Designing a minibinder against a PTS EIIA type-2 domain-containing protein

The site on this PTS EIIA type-2 domain-containing protein poses a problem of mixed chemistry. Valines, leucines and a phenylalanine offer a greasy surface, but arginines, acidic side chains and loop backbone lie close by. A binder has to cover the first without stranding polar groups that water would otherwise satisfy. Every structure and every effect on binding described here comes from computation, with no experiment behind it.

The target sequence is: MLTELLSPKNIGLPLRATSRDEVITELIELVAASGDISDRDEVLRKAKEREEILSTTVGKGLFVPRARSRHISRFCLSFGIAGSPLDLGALDGNPIKLCVFLGVPDGKTEEGVEYLVRIFRLFNQDSFRSALLKAKSRKDIIHVFEEEEADLER

The starting binder is: QPPKNLGGTPAERRERRRINRIARRPMLAYLRDFLAEAPDGLGEAEKERIFRAAEREIDPAVAAMQ

The predicted pose of the binder on its target:
């Protein structure tokens, strides 16, 4: 469950970032406070390098940077809403608004795919994206994730 | 003023389907890249099984066929 990885501490509403690399930095800073990342600078470097290999702008305003590292002890997640939509060249032409970071422990590839699939299933839903964009607090964000992820289990 | 509830013309429905297919492609490419990056020694057959299961899960039409 993605909701098991979320708390108000790893949500940015809004993010202060105004560029791709600033979004990645801010998302990692949000999750680094949890103690699951032992080397923040290494994780940040890996996330930026991976973004250069293949953009994680997957459409519908969604941006999903990730890092896989031995310095990540548990799966960790951060979420943020861009204060100003960012044009990062998404294939569908939508500017980025919804940003998710996934931290992946080494050797956890299949479980990592399961988290990514759940992210994509949720963010494919128009109602889910609309509810997130209307949220007024980090607590509201968590509630949206909880409701919609519970609906996926049915 | 235009009607409040358009419901979608056939052309509008075709365009929505096109946009959804475009968005689906980057998600699948993402999963391929994530699997290709894997340092944990997964074989190519195992990666393909994982990818195909994931592909079916992110397609909401598959869930409706139950």
């Amino acid at each position: 469950m993605l909701t098991e990885l979320l708390s108000p501490k790893n949500i940015g509403l809004p993010l202060r970032a105004t560029s791709r690399d600033e979004v990645i930095t801010e998302l990692i800073e949000l999750v680094a406070a949890s103690g699951d990342i032992s080397d923040r600078d290494e994780v940040l470097r890996k996330a930026k390098e991976r973004e250069e290999i293949l953009s994680t702008t997957v459409g519908k305003g969604l941006f999903v940077p990730r890092a896989r590292s031995r310095h990540i002890s548990r799966f960790c997640l951060s979420f943020g809403i861009a204060g100003s939509p960012l044009d990062l060249g998404a294939l569908d032409g939508n500017p980025i608004k919804l940003c998710v970071f996934l931290g992946v422990p080494d050797g956890k590839t299949e479980e990592g795919v399961e988290y990514l699939v759940r992210i994509f299933r949720l963010f494919n839903q128009d109602s889910f994206r609309s509810a997130l964009l209307k949220a007024k607090s980090r607590k509201d964000i968590i509630h949206v994730f909880e409701e919609e992820e519970a609906d996926l289990e049915r | 003023q235009p009607p409040k509830n358009l419901g979608g013309t056939p052309a509008e429905r075709r365009e929505r389907r096109r946009i959804n297919r475009i968005a689906r492609r980057p998600m699948l490419a993402y999963l391929r890249d994530f699997l290709a990056e894997a340092p944990d020694g997964l074989g190519e057959a195992e990666k393909e099984r994982i990818f195909r299961a994931a592909e079916r899960e992110i397609d909401p039409a598959v869930a409706a066929m139950q």

The binder presents two helices joined by a loop. Substitutions are always in the binder, and the residues they contact are the target's. Each mutant is built on the best design so far and compared with it.

1. We begin in the connecting loop with Gly41Glu, where the glycine has no lasting contact with the target. Predicted binding is about the same, so we keep the starting design. The glutamate lies against the target's Gly107 and hydrogen-bonds to Thr109 and the Lys108 backbone. However, binder residues 38 to 40 each lose a contact, which may cancel the gain.

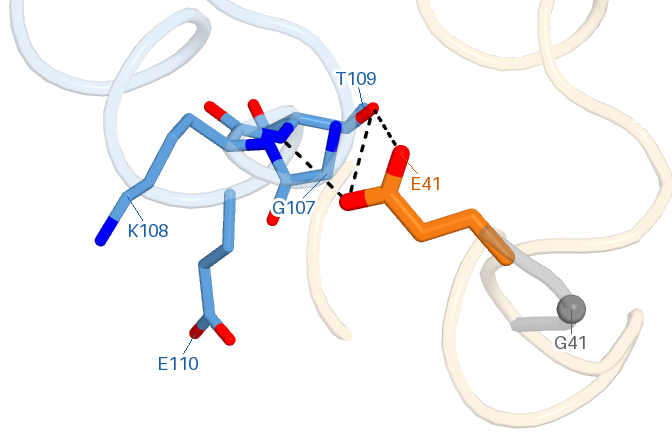
Gly41Glu beside the target's Gly107 to Glu110, with the old residue in gray, the new one in orange and target residues in blue. Only one of the repeated predictions is pictured each time, with dashes for its possible hydrogen bonds; the discussion ignores those that don't recur across predictions.

2. Met65Glu changes a residue near the end of the second helix that has no steady partner. Affinity is expected to hold level, and the substitution is dropped. The glutamate finds no partner either, which probably explains the indifference.

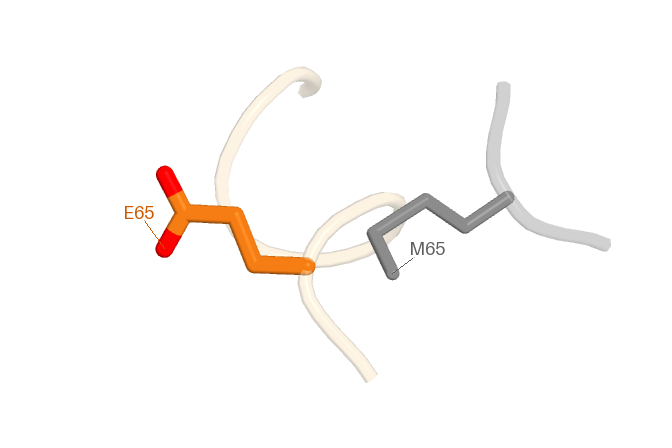
Met65Glu, with the old binder laid onto the new pose and no target residue near enough to draw.

3. Ala54Glu replaces a small second-helix residue that just grazes the target's Val113 and Val117. This is expected to reduce affinity, so the alanine stays. The glutamate presses against both valines, while the binder's Leu31 shifts from Leu116 and Phe120 toward Val113. A larger, charged side chain probably pays to shed water here and disturbs the neighboring packing.

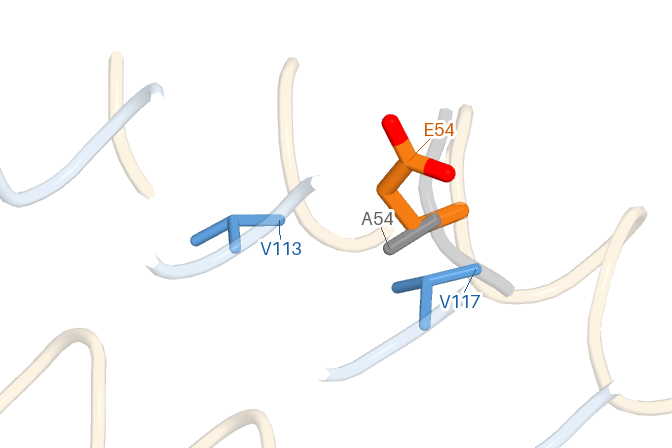
Ala54Glu with the target's Val113 and Val117.

4. Asn20Asp + Leu31Asp + Phe34Tyr alters the first helix. Asn20 hydrogen-bonds to the target's Lys60, Leu31 rests on Leu116 and Phe120, and Phe34 nestles among Arg66, Arg68, Val104, Thr109, Gly112, Val113 and Leu116. The mutant is less likely to bind, by the model, and we discard it. Its pose changes: Asp20 has no partner, Asp31 pairs with Arg50 and Arg66, and Tyr34 moves toward Lys46 and Arg50. Lost hydrophobic anchoring is a plausible cause, though we cannot blame one substitution.

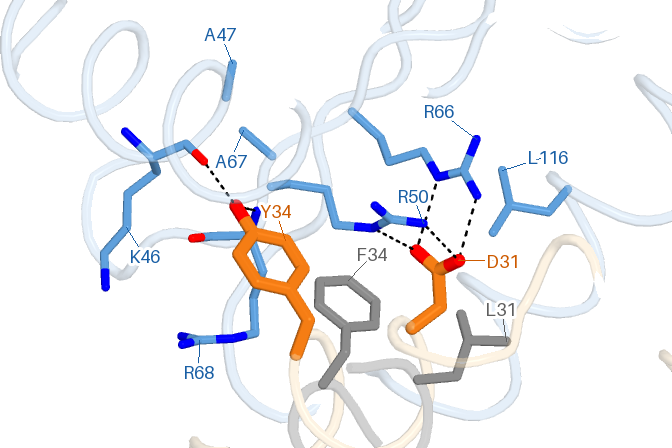
Phe34Tyr and Leu31Asp near the target's Lys46, Arg50, Arg66, Arg68 and Leu116, with the old binder laid onto the new pose.

5. Glu46Asp shortens a second-helix acid that sits near a like charge, the target's Glu110. The model expects little change in affinity, and Glu46 remains. The aspartate makes no steady contact, suggesting that the repulsion it avoids is minor.

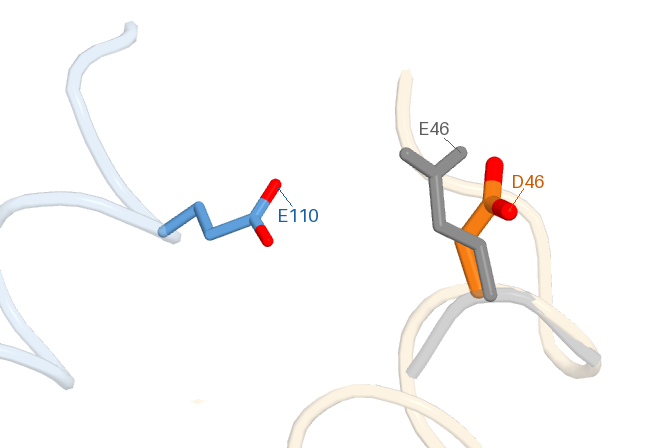
Glu46Asp with the target's Glu110.

6. Pro26Asn falls in the first helix, where the proline touches the target's Val58 and Leu91. It is predicted to improve binding, and this mutant becomes the best design so far. The asparagine stays against Val58 and hydrogen-bonds to its backbone, while the binder's Arg18 gains a bond to the Asp92 backbone. These bonds may contribute, but the helix may simply do better without proline, which lacks a backbone amide hydrogen.

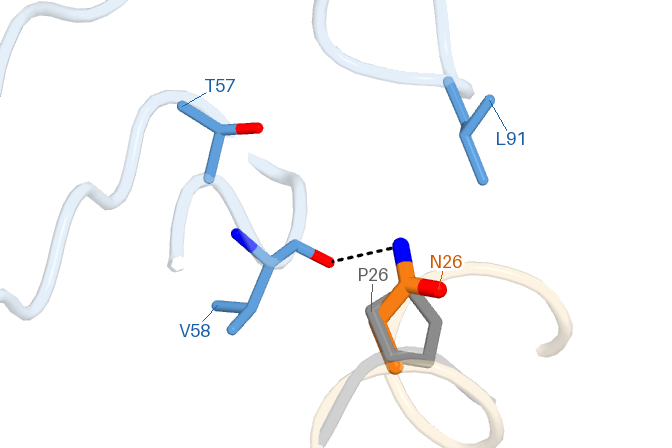
Pro26Asn with the target's Thr57, Val58 and Leu91.

7. Next comes Ile19Leu + Asp40Phe + Glu57Arg. Ile19 leans on the target's Lys60 and Asp92, Asp40 touches Gly107 and hydrogen-bonds to Thr109, and Glu57 contacts Val117 and forms a salt bridge with Arg121. Predicted binding hardly moves, so none is adopted. Leu19 keeps the same partners, and Phe40 has none. Arg57 pairs with Glu114 but approaches Arg118 and Arg121, so gains and losses may balance.

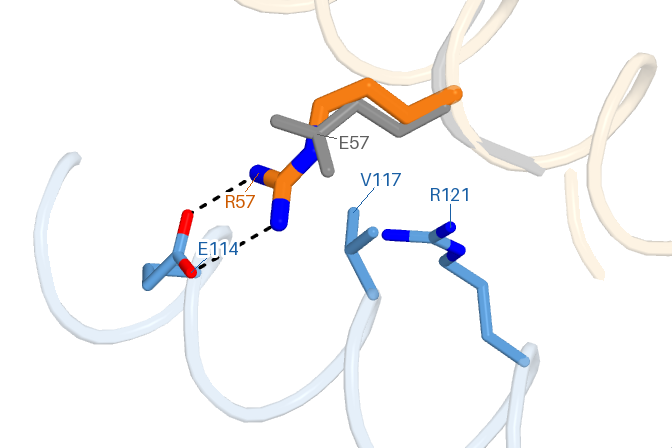
Glu57Arg with the target's Glu114, Val117 and Arg121.

8. In Ile19Ser + Tyr30Val + Leu31Trp, we change Ile19, on the target's Lys60 and Asp92, and Leu31, on Leu116 and Phe120. Between them, Tyr30 contacts Thr56, Val64, Arg66, Leu116 and Phe120 and hydrogen-bonds to the Val64 backbone. Predicted binding is weaker, and we set the mutant aside. Ser19 bonds to Asp92 and Trp31 meets Leu116 and Val117, but Val30 reaches only Thr56. Vacating the tyrosine's space is a likely cost, although the other substitutions may share the blame.

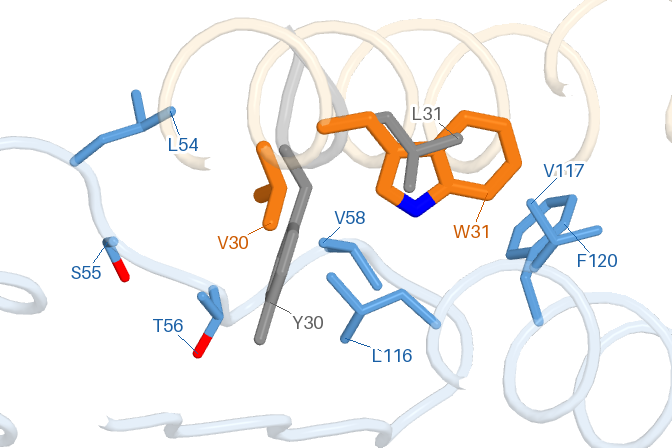
Tyr30Val and Leu31Trp with target residues including Thr56, Leu116, Val117 and Phe120.

9. Arg16Glu + Tyr30Trp + Pro39Asp revisits that tyrosine and its broad set of contacts. Arg16 only brushes the target's Asp126, and Pro39 rests on Arg68. The combination is expected to hurt binding and is not kept. Trp30 retains Thr56, Val64 and Phe120, but loses Arg66, Leu116 and the backbone hydrogen bond. The new acids also sit near like charges, Glu16 by Asp126 and Asp39 by Asp106. Poorer fit, repulsion or both could be responsible.

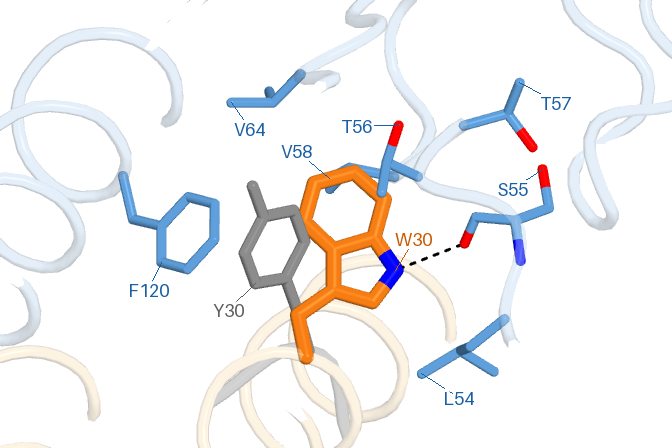
Tyr30Trp with target residues including Thr56, Val64 and Phe120.

10. Now we take Glu57Arg alone, replacing the glutamate that touches the target's Val117 and pairs with Arg121. Expected affinity is essentially unchanged, and we keep Glu57. The arginine still contacts Val117 and pairs with Glu114, close to Arg118 and Arg121. With both charges on the target nearby, either sign apparently finds a partner.

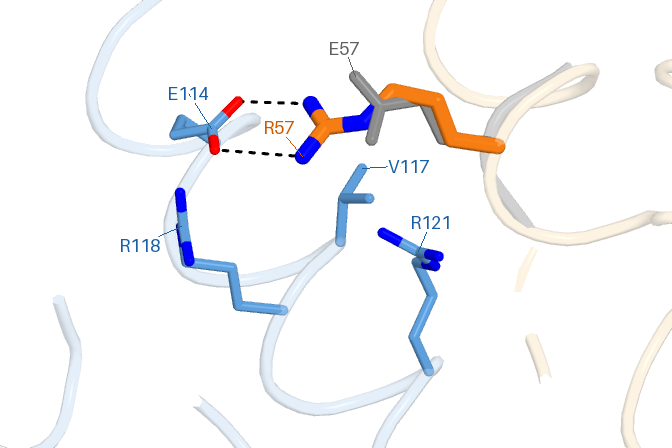
Glu57Arg with the target's Glu114, Val117, Arg118 and Arg121.

11. Met65Glu returns, this time alongside Asn26, with the methionine still making no steady contact. Again predicted binding is level, and the substitution is left out. Here the glutamate does reach the target, pairing with Lys60, touching Asn124 and bonding to the Gln125 backbone. The nearby negative charge of Asp126 may offset those contacts.

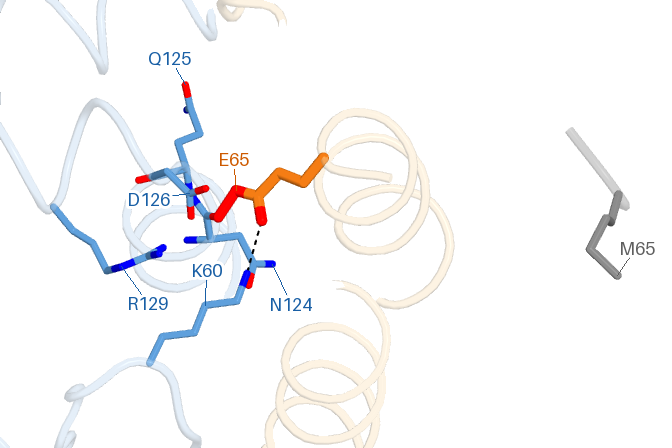
Met65Glu near the target's Lys60, Asn124, Gln125, Asp126 and Arg129, with the old binder laid onto the new pose.

12. Gly41Glu is also tried with Asn26 in place, again replacing a glycine without a partner. The model finds no real difference in binding, so the best design so far stands. The glutamate makes the same bonds to the target's Lys108 and Thr109, while the binder's Ala38 and Pro39 lose their contacts. Once more, this looks like an even trade.

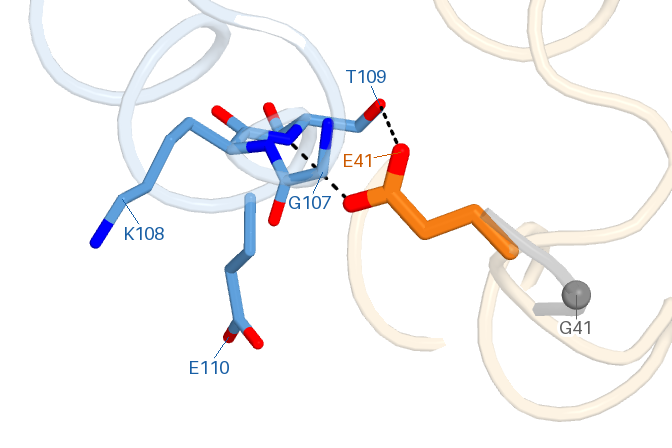
Gly41Glu with the target's Gly107, Lys108, Thr109 and Glu110.

13. Ala23Pro + Asn26Gln + Pro39Thr changes residues that contact the target's Lys60, Val58 and Arg68, respectively. It is predicted to impair binding and goes no further. Gln26 lies on Val58 and Leu91 without the backbone bond, Pro23 skims Val58 and Gly59, and Thr39 scarcely reaches Arg68. Contacts of binder residues 18 to 21 also rearrange, hinting that the new proline distorts the helix.

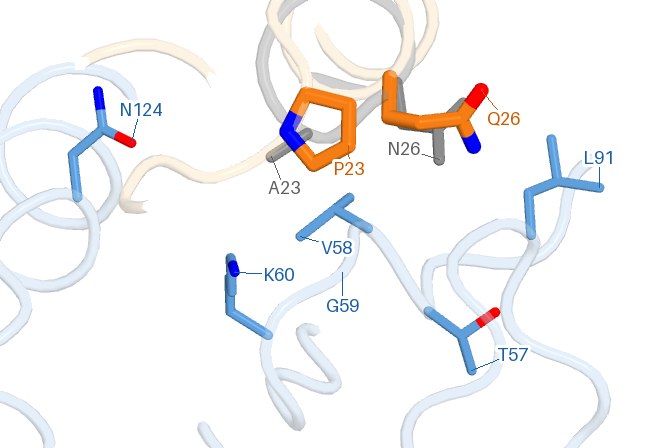
Asn26Gln and Ala23Pro with target residues including Val58, Gly59, Lys60 and Leu91.

14. Gln1Trp + Leu31Trp + Glu57Trp introduces three large rings. Gln1 has no steady partner, Leu31 sits on the target's Leu116 and Phe120, and Glu57 engages Val117 and Arg121. Affinity is expected to fall, so we pass over this mutant. Trp1 reaches Asn124, Trp31 adds Val117, and Trp57 keeps its neighbors but loses the salt bridge. The binder's Ile58 leaves Val117 and Phe120, and Met27 leaves Asn124, so the bulk may displace existing packing.

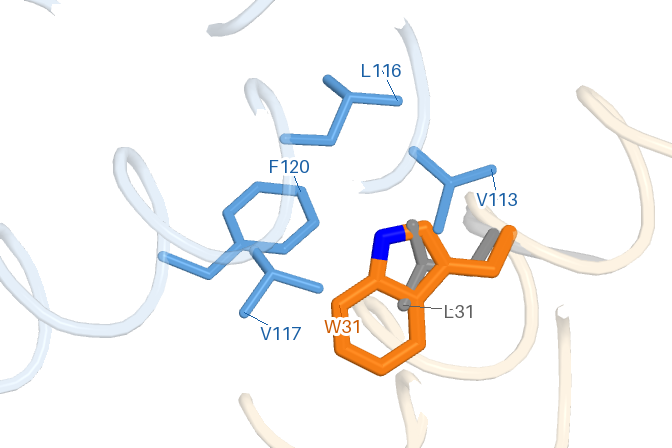
Leu31Trp with the target's Val113, Leu116, Val117 and Phe120.

15. In Asn26Ile + Pro39Thr + Ala53Glu, the asparagine starts out bonded to the target's Val58 backbone, the proline touches Arg68, and the alanine has no partner. Predicted binding is comparable, and nothing is carried forward. Ile26 settles on Val58 and Leu91, Thr39 barely meets Arg68, and Glu53 makes no steady contact. Nonpolar packing at position 26 may serve as well as the hydrogen bond.

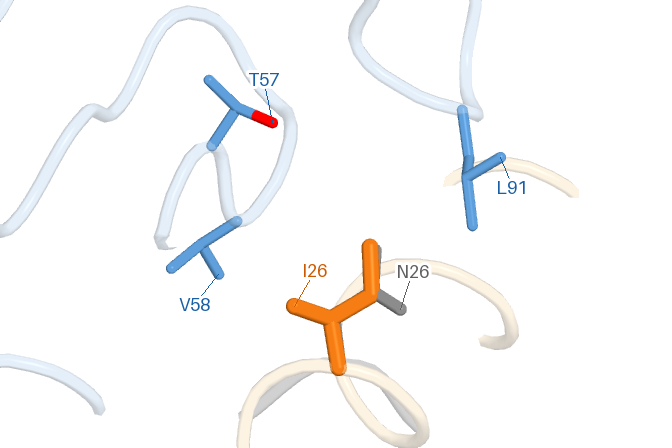
Asn26Ile with the target's Thr57, Val58 and Leu91.

16. Asn26Gln alone lengthens the side chain that bonds to the target's Val58 backbone. It is expected neither to help nor to hurt, and Asn26 stays. The glutamine contacts Val58 and Leu91 without that bond, which therefore seems dispensable. This favors proline removal as the explanation for mutant 6, and makes Ala23Pro the leading suspect in mutant 13.

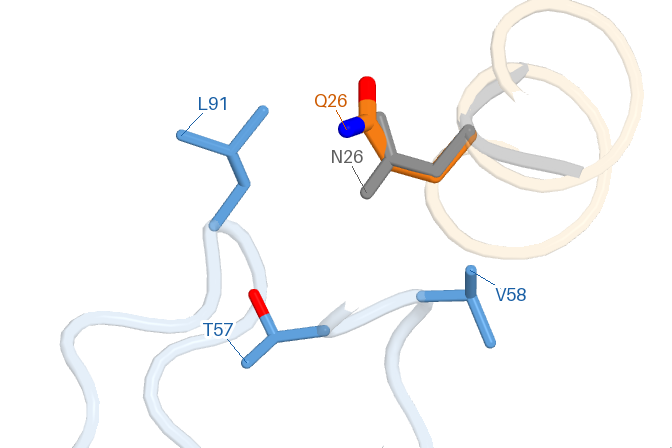
Asn26Gln with the target's Thr57, Val58 and Leu91.

17. Gly41Glu + Pro60Ala + Met65Glu replaces three residues with no steady target contact, the proline lying within the second helix. The combination is expected to enhance affinity and becomes the best design so far. Glu41 bonds to the target's Lys108 and Thr109 as before, Glu65 touches Asn124 and Gln125 and bonds to the Asp126 backbone, and Ala60 has no partner. The binder's Ala61 newly meets Arg121 and bonds to the Asn124 backbone. Removing proline may let this helix settle against the target. Neither glutamate improves the prediction alone, but Pro60Ala is never isolated, so the credit stays with the combination.

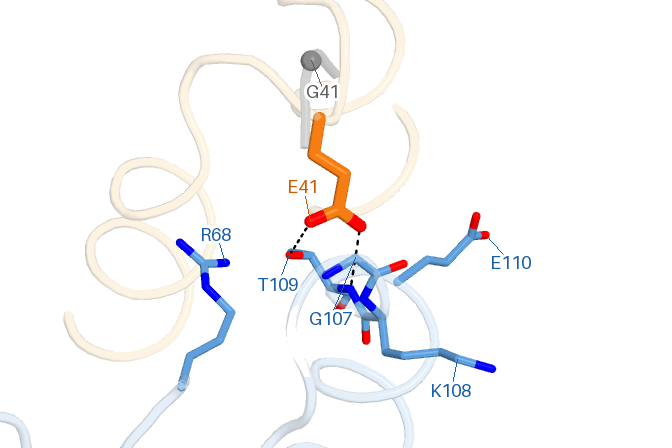
Gly41Glu with the target's Arg68, Gly107, Lys108, Thr109 and Glu110.

The best design overall carries Pro26Asn + Gly41Glu + Pro60Ala + Met65Glu. Its predicted binding is far stronger than that of the starting binder, and its interface is modelled with confidence.

Its sequence is: QPPKNLGGTPAERRERRRINRIARRNMLAYLRDFLAEAPDELGEAEKERIFRAAEREIDAAVAAEQ

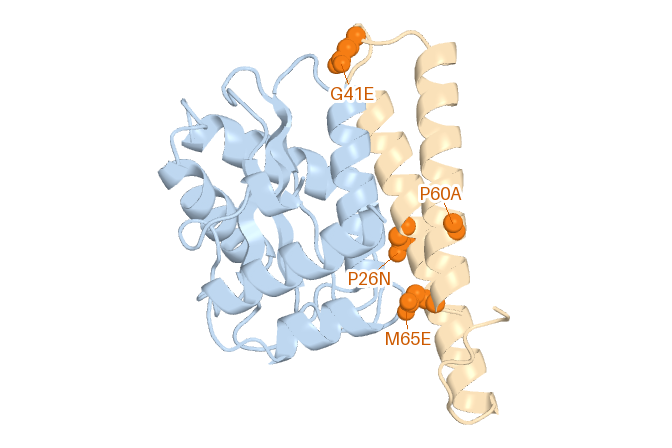
The final complex, with the target in pale blue, the binder in pale orange and the side chains that differ from the start as orange spheres.

So what does this target want? The predictions favor a well-fitted hydrophobic center. On the binder, that means tyrosine at 30, reaching the target's Val64 backbone, leucine at 31, against Leu116 and Phe120, and phenylalanine at 34, among Val104, Val113 and Leu116. Mutants altering these positions all have weaker predicted binding, though each carries several substitutions. The binder's Met27, Leu35, Ile50 and Ile58 extend the packing, and its Asp33 and Glu37 pair with the target's Arg50 and Arg66, but none of these is varied here.

The edges are more forgiving in the model. Binder position 26 accepts asparagine, glutamine and apparently isoleucine, position 57 accepts either charge, and glutamates at 41 and 65 can bond to the target's backbone. The predictions favor keeping position 54 small and uncharged, and avoiding extra bulk or charge on the hydrophobic patch. They also favor avoiding proline at 26, and possibly at 23 and 60, where the helices run alongside the target.